# Mutational analysis of a nanobody designed against a STAS protein

The target is the sulfate transporter/antisigma-factor antagonist STAS.

Target sequence: MERVPVLKIGDTLLVSIQIDMEDQVALQLQEDLAEKIVATGCHGVIIDISALDIVDSFVGRTLATIASVSKVLDADTVVVGMRPAVAITLVELGLSLPGIRTALNVELGMELLARARVDDDPESDEEQAGTDPESAVSHP

Starting nanobody (numbered sequentially, not by an antibody scheme): EVQLVESGGGLVQPGRSLTLSCAASGFTFSDSVMGWYRQAPGKQRELVAAIFNEVTSYADSVKGRFTISRDNAKNSIYLQMNSLRPEDTALYYCAAALLYEPPLYWGQGTQVTVSS

Predicted starting complex, target first:
């Protein structure tokens, strides 16, 4: 059985969806990706769909499922290479892909993932930890 | 109808142990990716442990102290928490993502309080 390669680049997994991906191959990809995220602890997943001209509800559900699996494992998903016609079709199928971000290409997707990890933690902790409003109000 | 029901939380002293359970229903359990999350007051939710099939992973802060396990016959996952610390005080959630189905599911949570 054909398998979609899951490539690891730093803290990110990269997958490319092909035009002729059979249903059984897509199901296997979901399992392989879940296993690889758990095994490696990666925090990012990039799904390259630039090869897709047309999507159906099965491909849309596959993307949504990958995003859900990744989210349970504390990994963010970015879809790259989405053509306008594909984006329209996904909206029409009611698959807005909540919790999935998009980027033009892999390079921008990697940058987006790197920024998302910084934005999650440091500023919130810094605001809470170092501030004492009563010290700043010494008027009395 | 998918349900995740956590249990086993409580008040314990530092250095003691607890076992959390999450009973799942309404889906094919053996094909699920499951994990334990925790959220302390004023903090963001964090992944504590995850399991898919026999592969497991842990947050750095709990490695060597916590163990996740899975019992497909009982449709349950467990979190054995040893050498508990006050920093482990949190509401602990079970989460599930099913292969081949998009929705992510959350339990209601069970409180763990570690206090001297």
């Amino acid at each position: 059985m054909e398998r979609v390669p899951v490539l690891k680049i730093g803290d990110t997994l990269l997958v490319s969806i092909q035009i002729d991906m059979e249903d059984q191959v897509a199901l296997q990809l979901q399992e392989d990706l879940a296993e690889k995220i758990v095994a490696t602890g990666c925090h990012g997943v990039i799904i390259d769909i630039s090869a897709l001209d047309i999507v159906d509800s099965f491909v849309g559900r596959t993307l949504a499922t990958i995003a859900s699996v990744s989210k349970v494992l504390d990994a963010d998903t970015v879809v790259v290479g989405m053509r306008p016609a594909v984006a329209i079709t996904l909206v029409e199928l009611g698959l807005s892909l909540p919790g999935i971000r998009t980027a033009l290409n892999v390079e921008l997707g990697m940058e987006l993932l790197a920024r998302a990890r910084v934005d999650d933690d440091p500023e919130s902790d810094e605001e809470q930890a170092g501030t004492d409003p009563e010290s700043a109000v010494s008027h009395p | 109808e998918v349900q995740l029901v956590e249990s086993g939380g409580g008040l314990v002293q530092p250095g003691r142990s607890l076992t959390l359970s999450c009973a799942a229903s309404g889906f094919t359990f053996s094909d699920s990716v499951m994990g334990w999350y925790r959220q302390a007051p004023g903090k963001q939710r964090e992944l504590v442990a995850a399991i898919f099939n026999e592969v497991t992973s842990y947050a750095d802060s709990v490695k060597g102290r916590f163990t996740i396990s899975r019992d497909n016959a009982k449709n349950s996952i467990y979190l054995q928490m040893n050498s508990l610390r006050p920093e482990d005080t949190a509401l602990y959630y079970c989460a599930a993502a099913l292969l081949y189905e998009p929705p992510l599911y959350w339990g209601q949570g069970t409180q763990v309080t570690v206090s001297s």

All structures and binding outcomes here are computational predictions, and none comes from an assay.

## Step 1. A97K+L104W

A97K+L104W is flagged for a large predicted loss of affinity relative to the starting design. In the binder's CDR3, A97 originally rests against target S68, V69 and V72, and L104 against target K71 and V72. The variant has no reliable pose. A long, charged lysine and a bulky tryptophan may crowd this helical surface, although their effects cannot be separated.

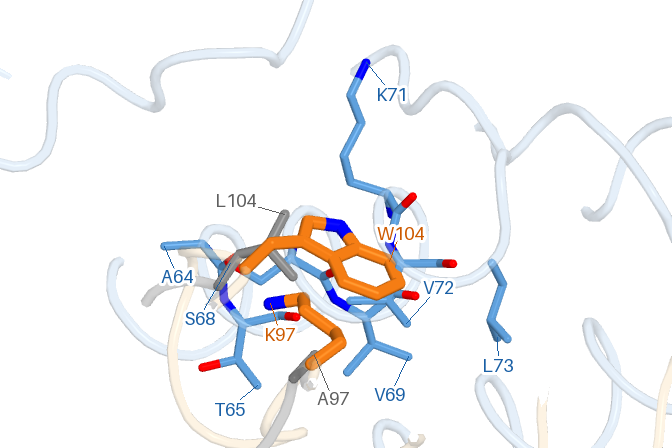
A97K+L104W is overlaid on the earlier pose, with old side chains in gray, new ones in orange, and target residues including S68, V69, K71 and V72 in blue. Dashes in these pictures mark polar contacts in a single prediction; the text follows the consensus of the predictions, so the two can differ.

## Step 2. L99H+Y100F

Put simply, L99H+Y100F is predicted to make the binder hold the target less tightly. In the starting CDR3, L99 lies against target Q30 and E31, while Y100 touches target L27 and makes a backbone hydrogen bond to target Q30. The mutations make position 99 more polar and remove the hydroxyl at 100. Either could matter, since the variant cannot be placed with confidence.

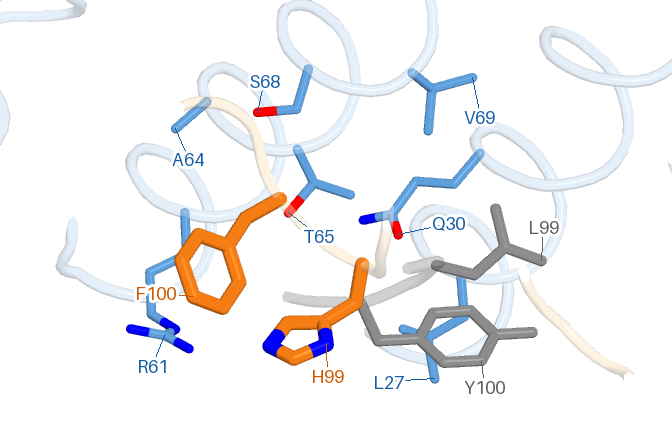
L99H+Y100F is overlaid on the earlier pose near target L27, Q30 and T65.

## Step 3. Y100L+P102Q

Computationally, the binder carrying Y100L+P102Q binds less favorably than the running best. It gives up the aromatic ring beside target L27 and the CDR3 proline, which contacts target A64 and makes a backbone hydrogen bond to target S68. No dependable pose emerges. Reduced packing and a more flexible loop are both plausible causes.

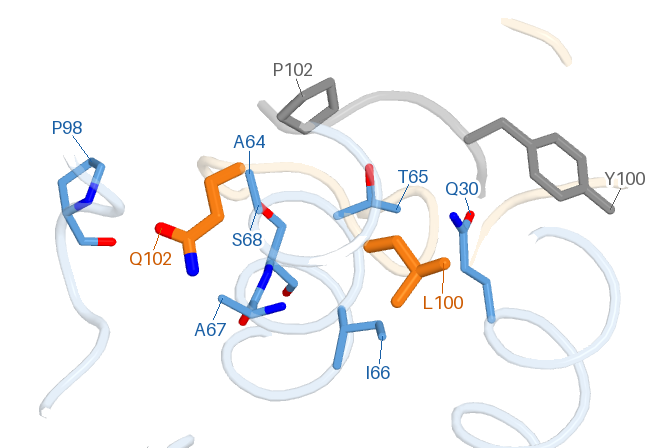
Y100L+P102Q is superimposed on the earlier pose beside target Q30, A64 and S68.

## Step 4. M34W+G35L

With M34W+G35L installed, the nanobody is predicted to be an inferior binder. Neither CDR1 residue has a persistent target contact beforehand, and the variant's placement is uncertain, so contacts do not explain the result. The larger side chains may disturb the nanobody's own packing.

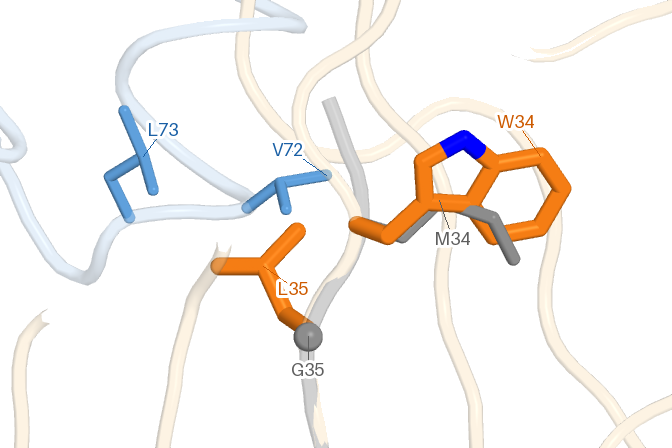
M34W+G35L is overlaid on the earlier pose with target V72 and L73.

## Step 5. F52L+A95L

For the F52L+A95L variant, binding is expected to be weaker than the running best's. In CDR2, F52 originally covers target E31, A34 and E35, while A95 in CDR3 only grazes target V72. The variant has no well-defined pose. Leucine may fit poorly in place of the flat ring, or be too large at 95. The starting design remains the running best.

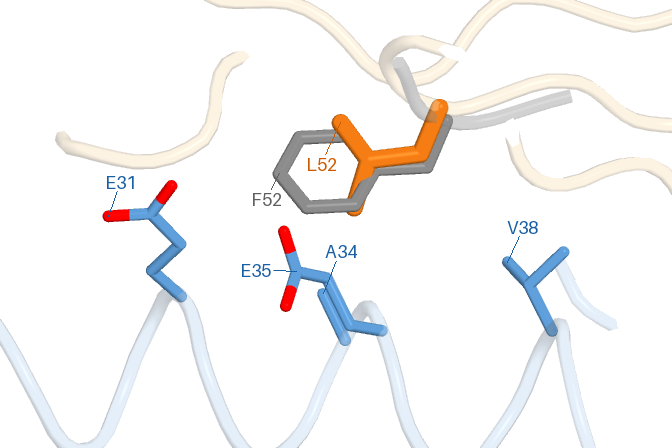
F52L is shown with target E31, A34, E35 and V38.

## Step 6. F52V

F52V is flagged for a predicted gain in affinity. At this CDR2 position, valine keeps the contacts with target A34 and E35, leaves target E31 and picks up target V38 and L73. The compact, branched side chain appears to settle toward a more hydrophobic part of the surface. F52V is carried forward in the new running best.

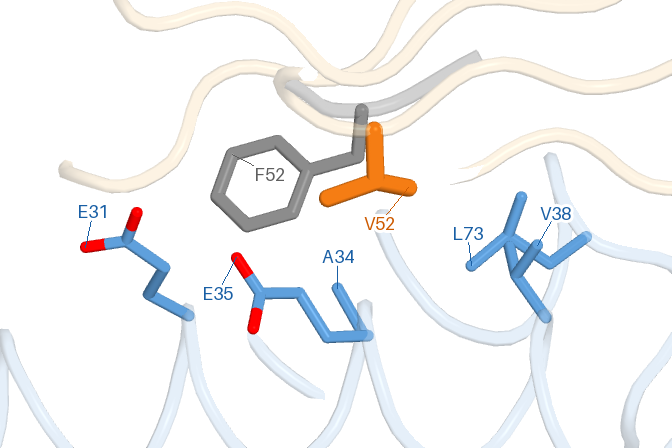
F52V is shown among target E31, A34, E35, V38 and L73.

## Step 7. V52F+N53Y

In short, V52F+N53Y is predicted to loosen binding greatly. In the running best, N53 of CDR2 hydrogen-bonds to target E31 and E35, next to the hydrophobic contacts of binder V52. The variant cannot be placed reliably. Because F52 supports a pose in the starting design, N53Y is the likelier cause, perhaps because its ring cannot reproduce the small amide's bonding geometry.

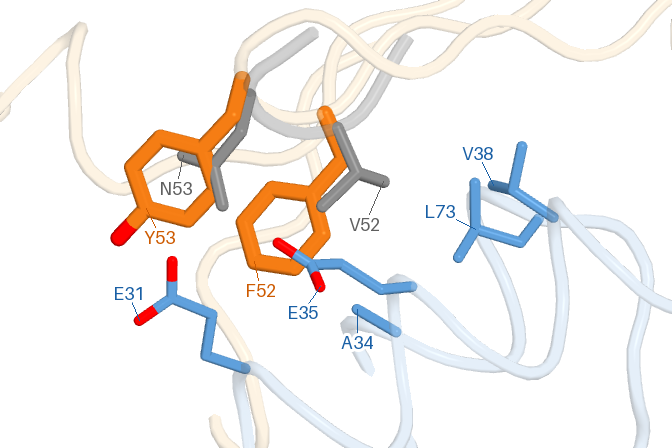
V52F+N53Y is overlaid on the earlier pose near target E31, E35 and V38.

## Step 8. L99I

In the computation, the binder carrying L99I binds far less favorably than the running best. The CDR3 leucine fits against target Q30 and E31, whereas isoleucine yields no trustworthy pose. The two isomers are similarly hydrophobic, which suggests that shape matters here and that branching next to the backbone is poorly tolerated.

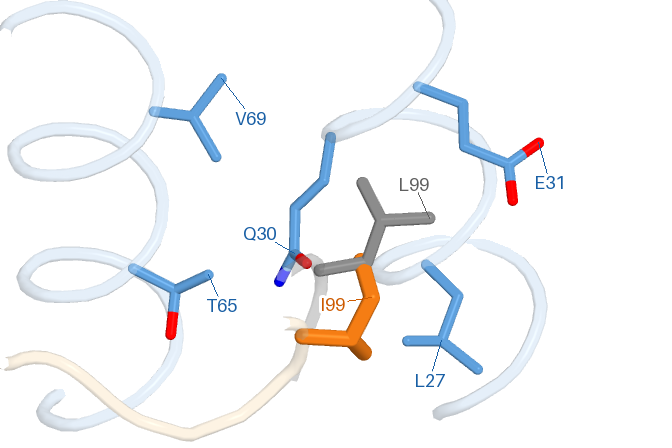
L99I is shown with target L27, Q30, E31, T65 and V69.

## Step 9. N53Q+V55I

With N53Q+V55I in place, the nanobody is modelled as a much poorer binder. Each mutation adds a methylene group in CDR2, where N53 bonds to target E31 and E35 and V55 leans on target V38. The resulting pose is uncertain. As the chemistry is conserved, the added size at one or both positions is a plausible cause.

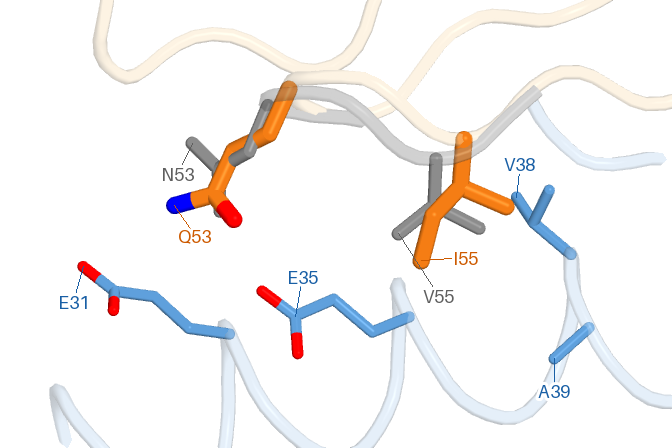
N53Q+V55I is shown beside target E31, E35, V38 and A39.

## Step 10. L99N

For the L99N variant, expected binding is far weaker than the running best's. A polar amide replaces the CDR3 leucine lying against target Q30 and E31, and no reliable pose results. Together with step 8, this suggests that the site favors a nonpolar side chain of leucine's particular shape, even though these target residues are polar.

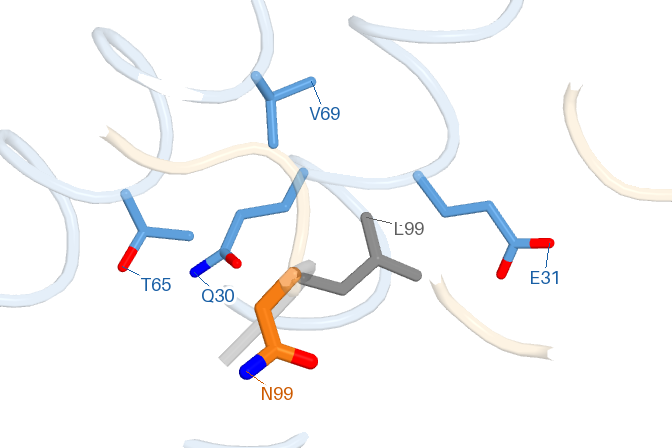
L99N is superimposed on the earlier pose near target Q30, E31, T65 and V69.

## Step 11. E101S+P102A

E101S+P102A is flagged for a computed gain in affinity. In CDR3, E101 only brushes target T65, whereas S101 makes a backbone hydrogen bond to it. Binder A102 retains proline's contact with target A64 and its backbone bond to target S68, and binder Y100 gains a hydrogen bond to target E31. The smaller residues may let the loop seat more closely, although neither mutation is tested alone. Both join F52V in the running best.

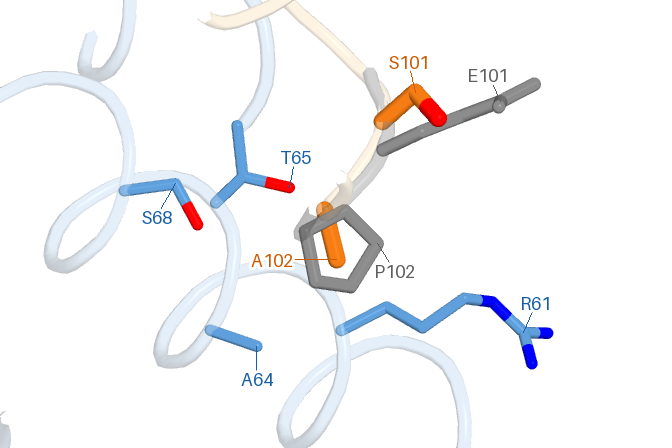
E101S+P102A is shown with target R61, A64, T65 and S68.

## Step 12. V52L+A102P

Put simply, V52L+A102P is predicted to make the binder hold on far less tightly. In CDR2, L52 still touches target A34 and E35 but loses valine's contacts with target V38 and L73. In CDR3, P102 makes the same contacts as alanine, yet L99 parts from target Q30 and S101 loses its backbone bond to target T65. Proline may constrain the neighboring residues, but the loss could arise in either loop.

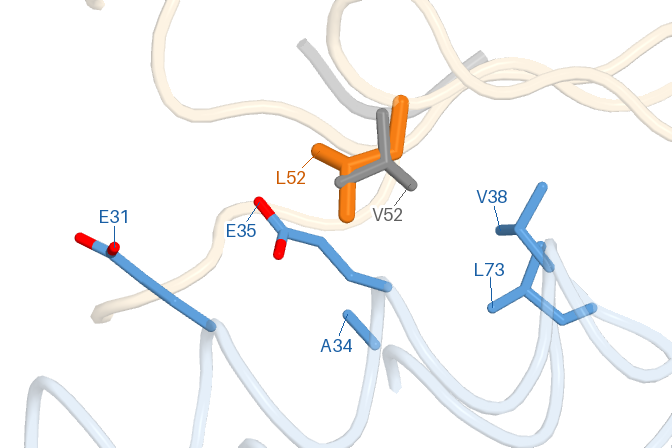
V52L is shown among target E31, A34, E35, V38 and L73.

## Step 13. V33M+L104Q

Computationally, the binder carrying V33M+L104Q binds much less favorably than the running best. V33 in CDR1 normally sits against target V69 and L73, and L104 in CDR3 against target K71 and V72. The variant has no dependable placement. Methionine may be too long for valine's hydrophobic niche, and glutamine may sacrifice nonpolar packing without compensation.

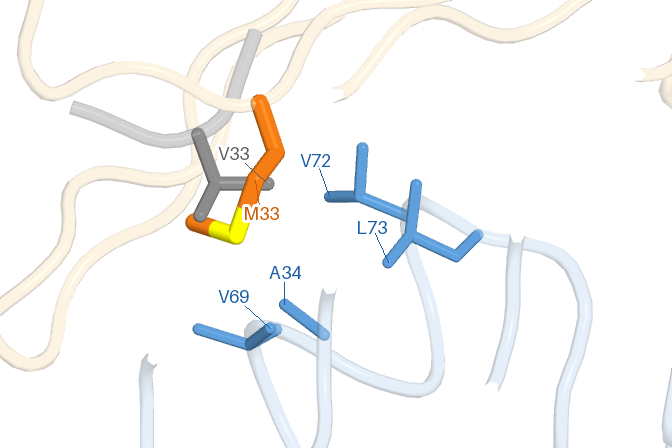
V33M is shown with target A34, V69, V72 and L73.

## Step 14. L99N+Y100F

With L99N+Y100F installed, the nanobody is predicted to be a far inferior binder. It adopts a different pose, in which these CDR3 positions abandon target L27, Q30 and E31. Binder N99 only skims target V91, while F100 lies against target M82, L90, V91, L97 and T102. These largely hydrophobic contacts apparently do not compensate. L99N alone is highly unfavorable in step 10, so the contribution of Y100F is unclear.

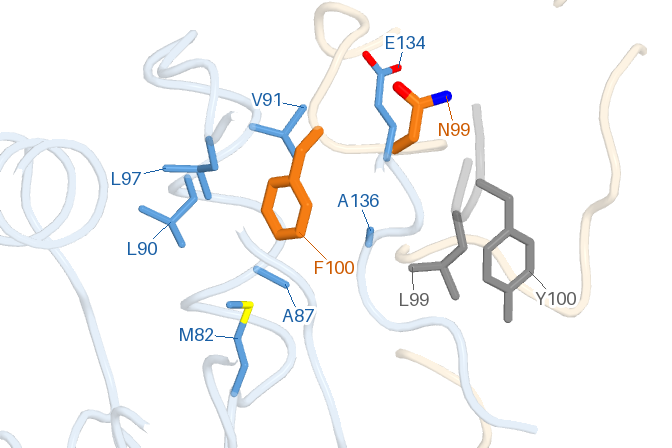
L99N+Y100F is shown near target M82, L90, V91 and L97, with the old binder overlaid on the new pose.

## Step 15. V52F+L104E

For the V52F+L104E variant, binding is expected to be far stronger than the running best's. In CDR3, E104 keeps leucine's packing against target K71 and V72 and adds a salt bridge to that lysine. It also contacts target S68, with both backbone and side-chain hydrogen bonds. In CDR2, F52 again covers target E31, A34 and E35, giving up target V38 and L73. The pose shifts, with binder framework residue Q44 gaining a hydrogen bond to the backbone of target D120 and binder N53 losing its bond to target E35.

Glutamate's combination of an aliphatic stem and a charged tip plausibly drives the gain, but L104E is not tested alone. Both mutations are carried forward.

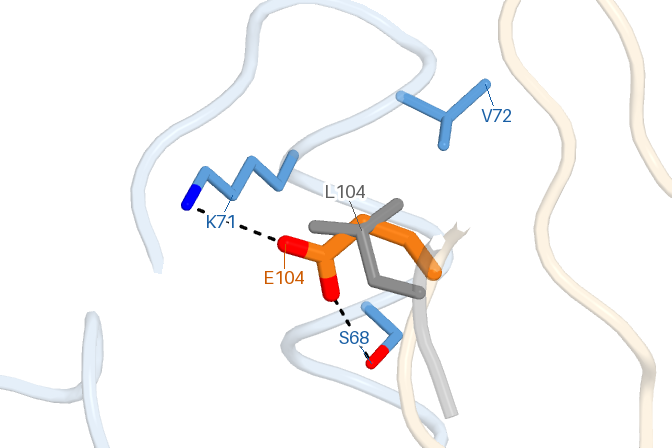
L104E is shown with target S68, K71 and V72.

## Final design

The best design overall is that of step 15. Position 52 has returned to phenylalanine, leaving E101S+P102A+L104E as the net change. Its modelled interface is confident, and its predicted binding is far better than the starting design's.

Final sequence: EVQLVESGGGLVQPGRSLTLSCAASGFTFSDSVMGWYRQAPGKQRELVAAIFNEVTSYADSVKGRFTISRDNAKNSIYLQMNSLRPEDTALYYCAAALLYSAPEYWGQGTQVTVSS

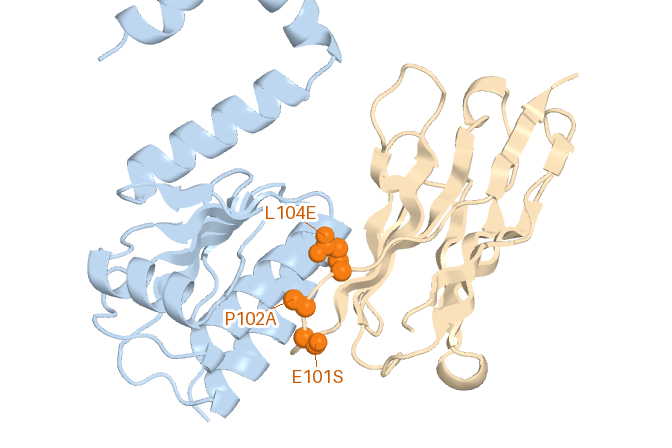
The whole final complex is shown with the target in pale blue, the binder in pale orange and the side chains that differ from the start as orange spheres.

## What the predictions favor

The predictions favor compact nonpolar residues against the target's helical patch of V69, V72 and L73, supplied by binder V33, A95 and A97. From the binder's framework, L47 adds packing and Y37 hydrogen-bonds to the target backbone. In CDR3, the preferred combination is leucine at 99 against target Q30 and E31, tyrosine at 100 against target L27 and E31, small residues at 101 and 102 beside target T65 and A64, and glutamate at 104 facing target S68 and K71. In CDR2, position 52 accepts valine or phenylalanine, and the favored designs keep N53 and V55.

The clearest substitutions to avoid are isoleucine and asparagine at binder position 99. Evidence from paired mutations also argues, less directly, against leucine at 52, replacing Y100, and enlarging binder positions 33 to 35, 53, 55, 95 or 97.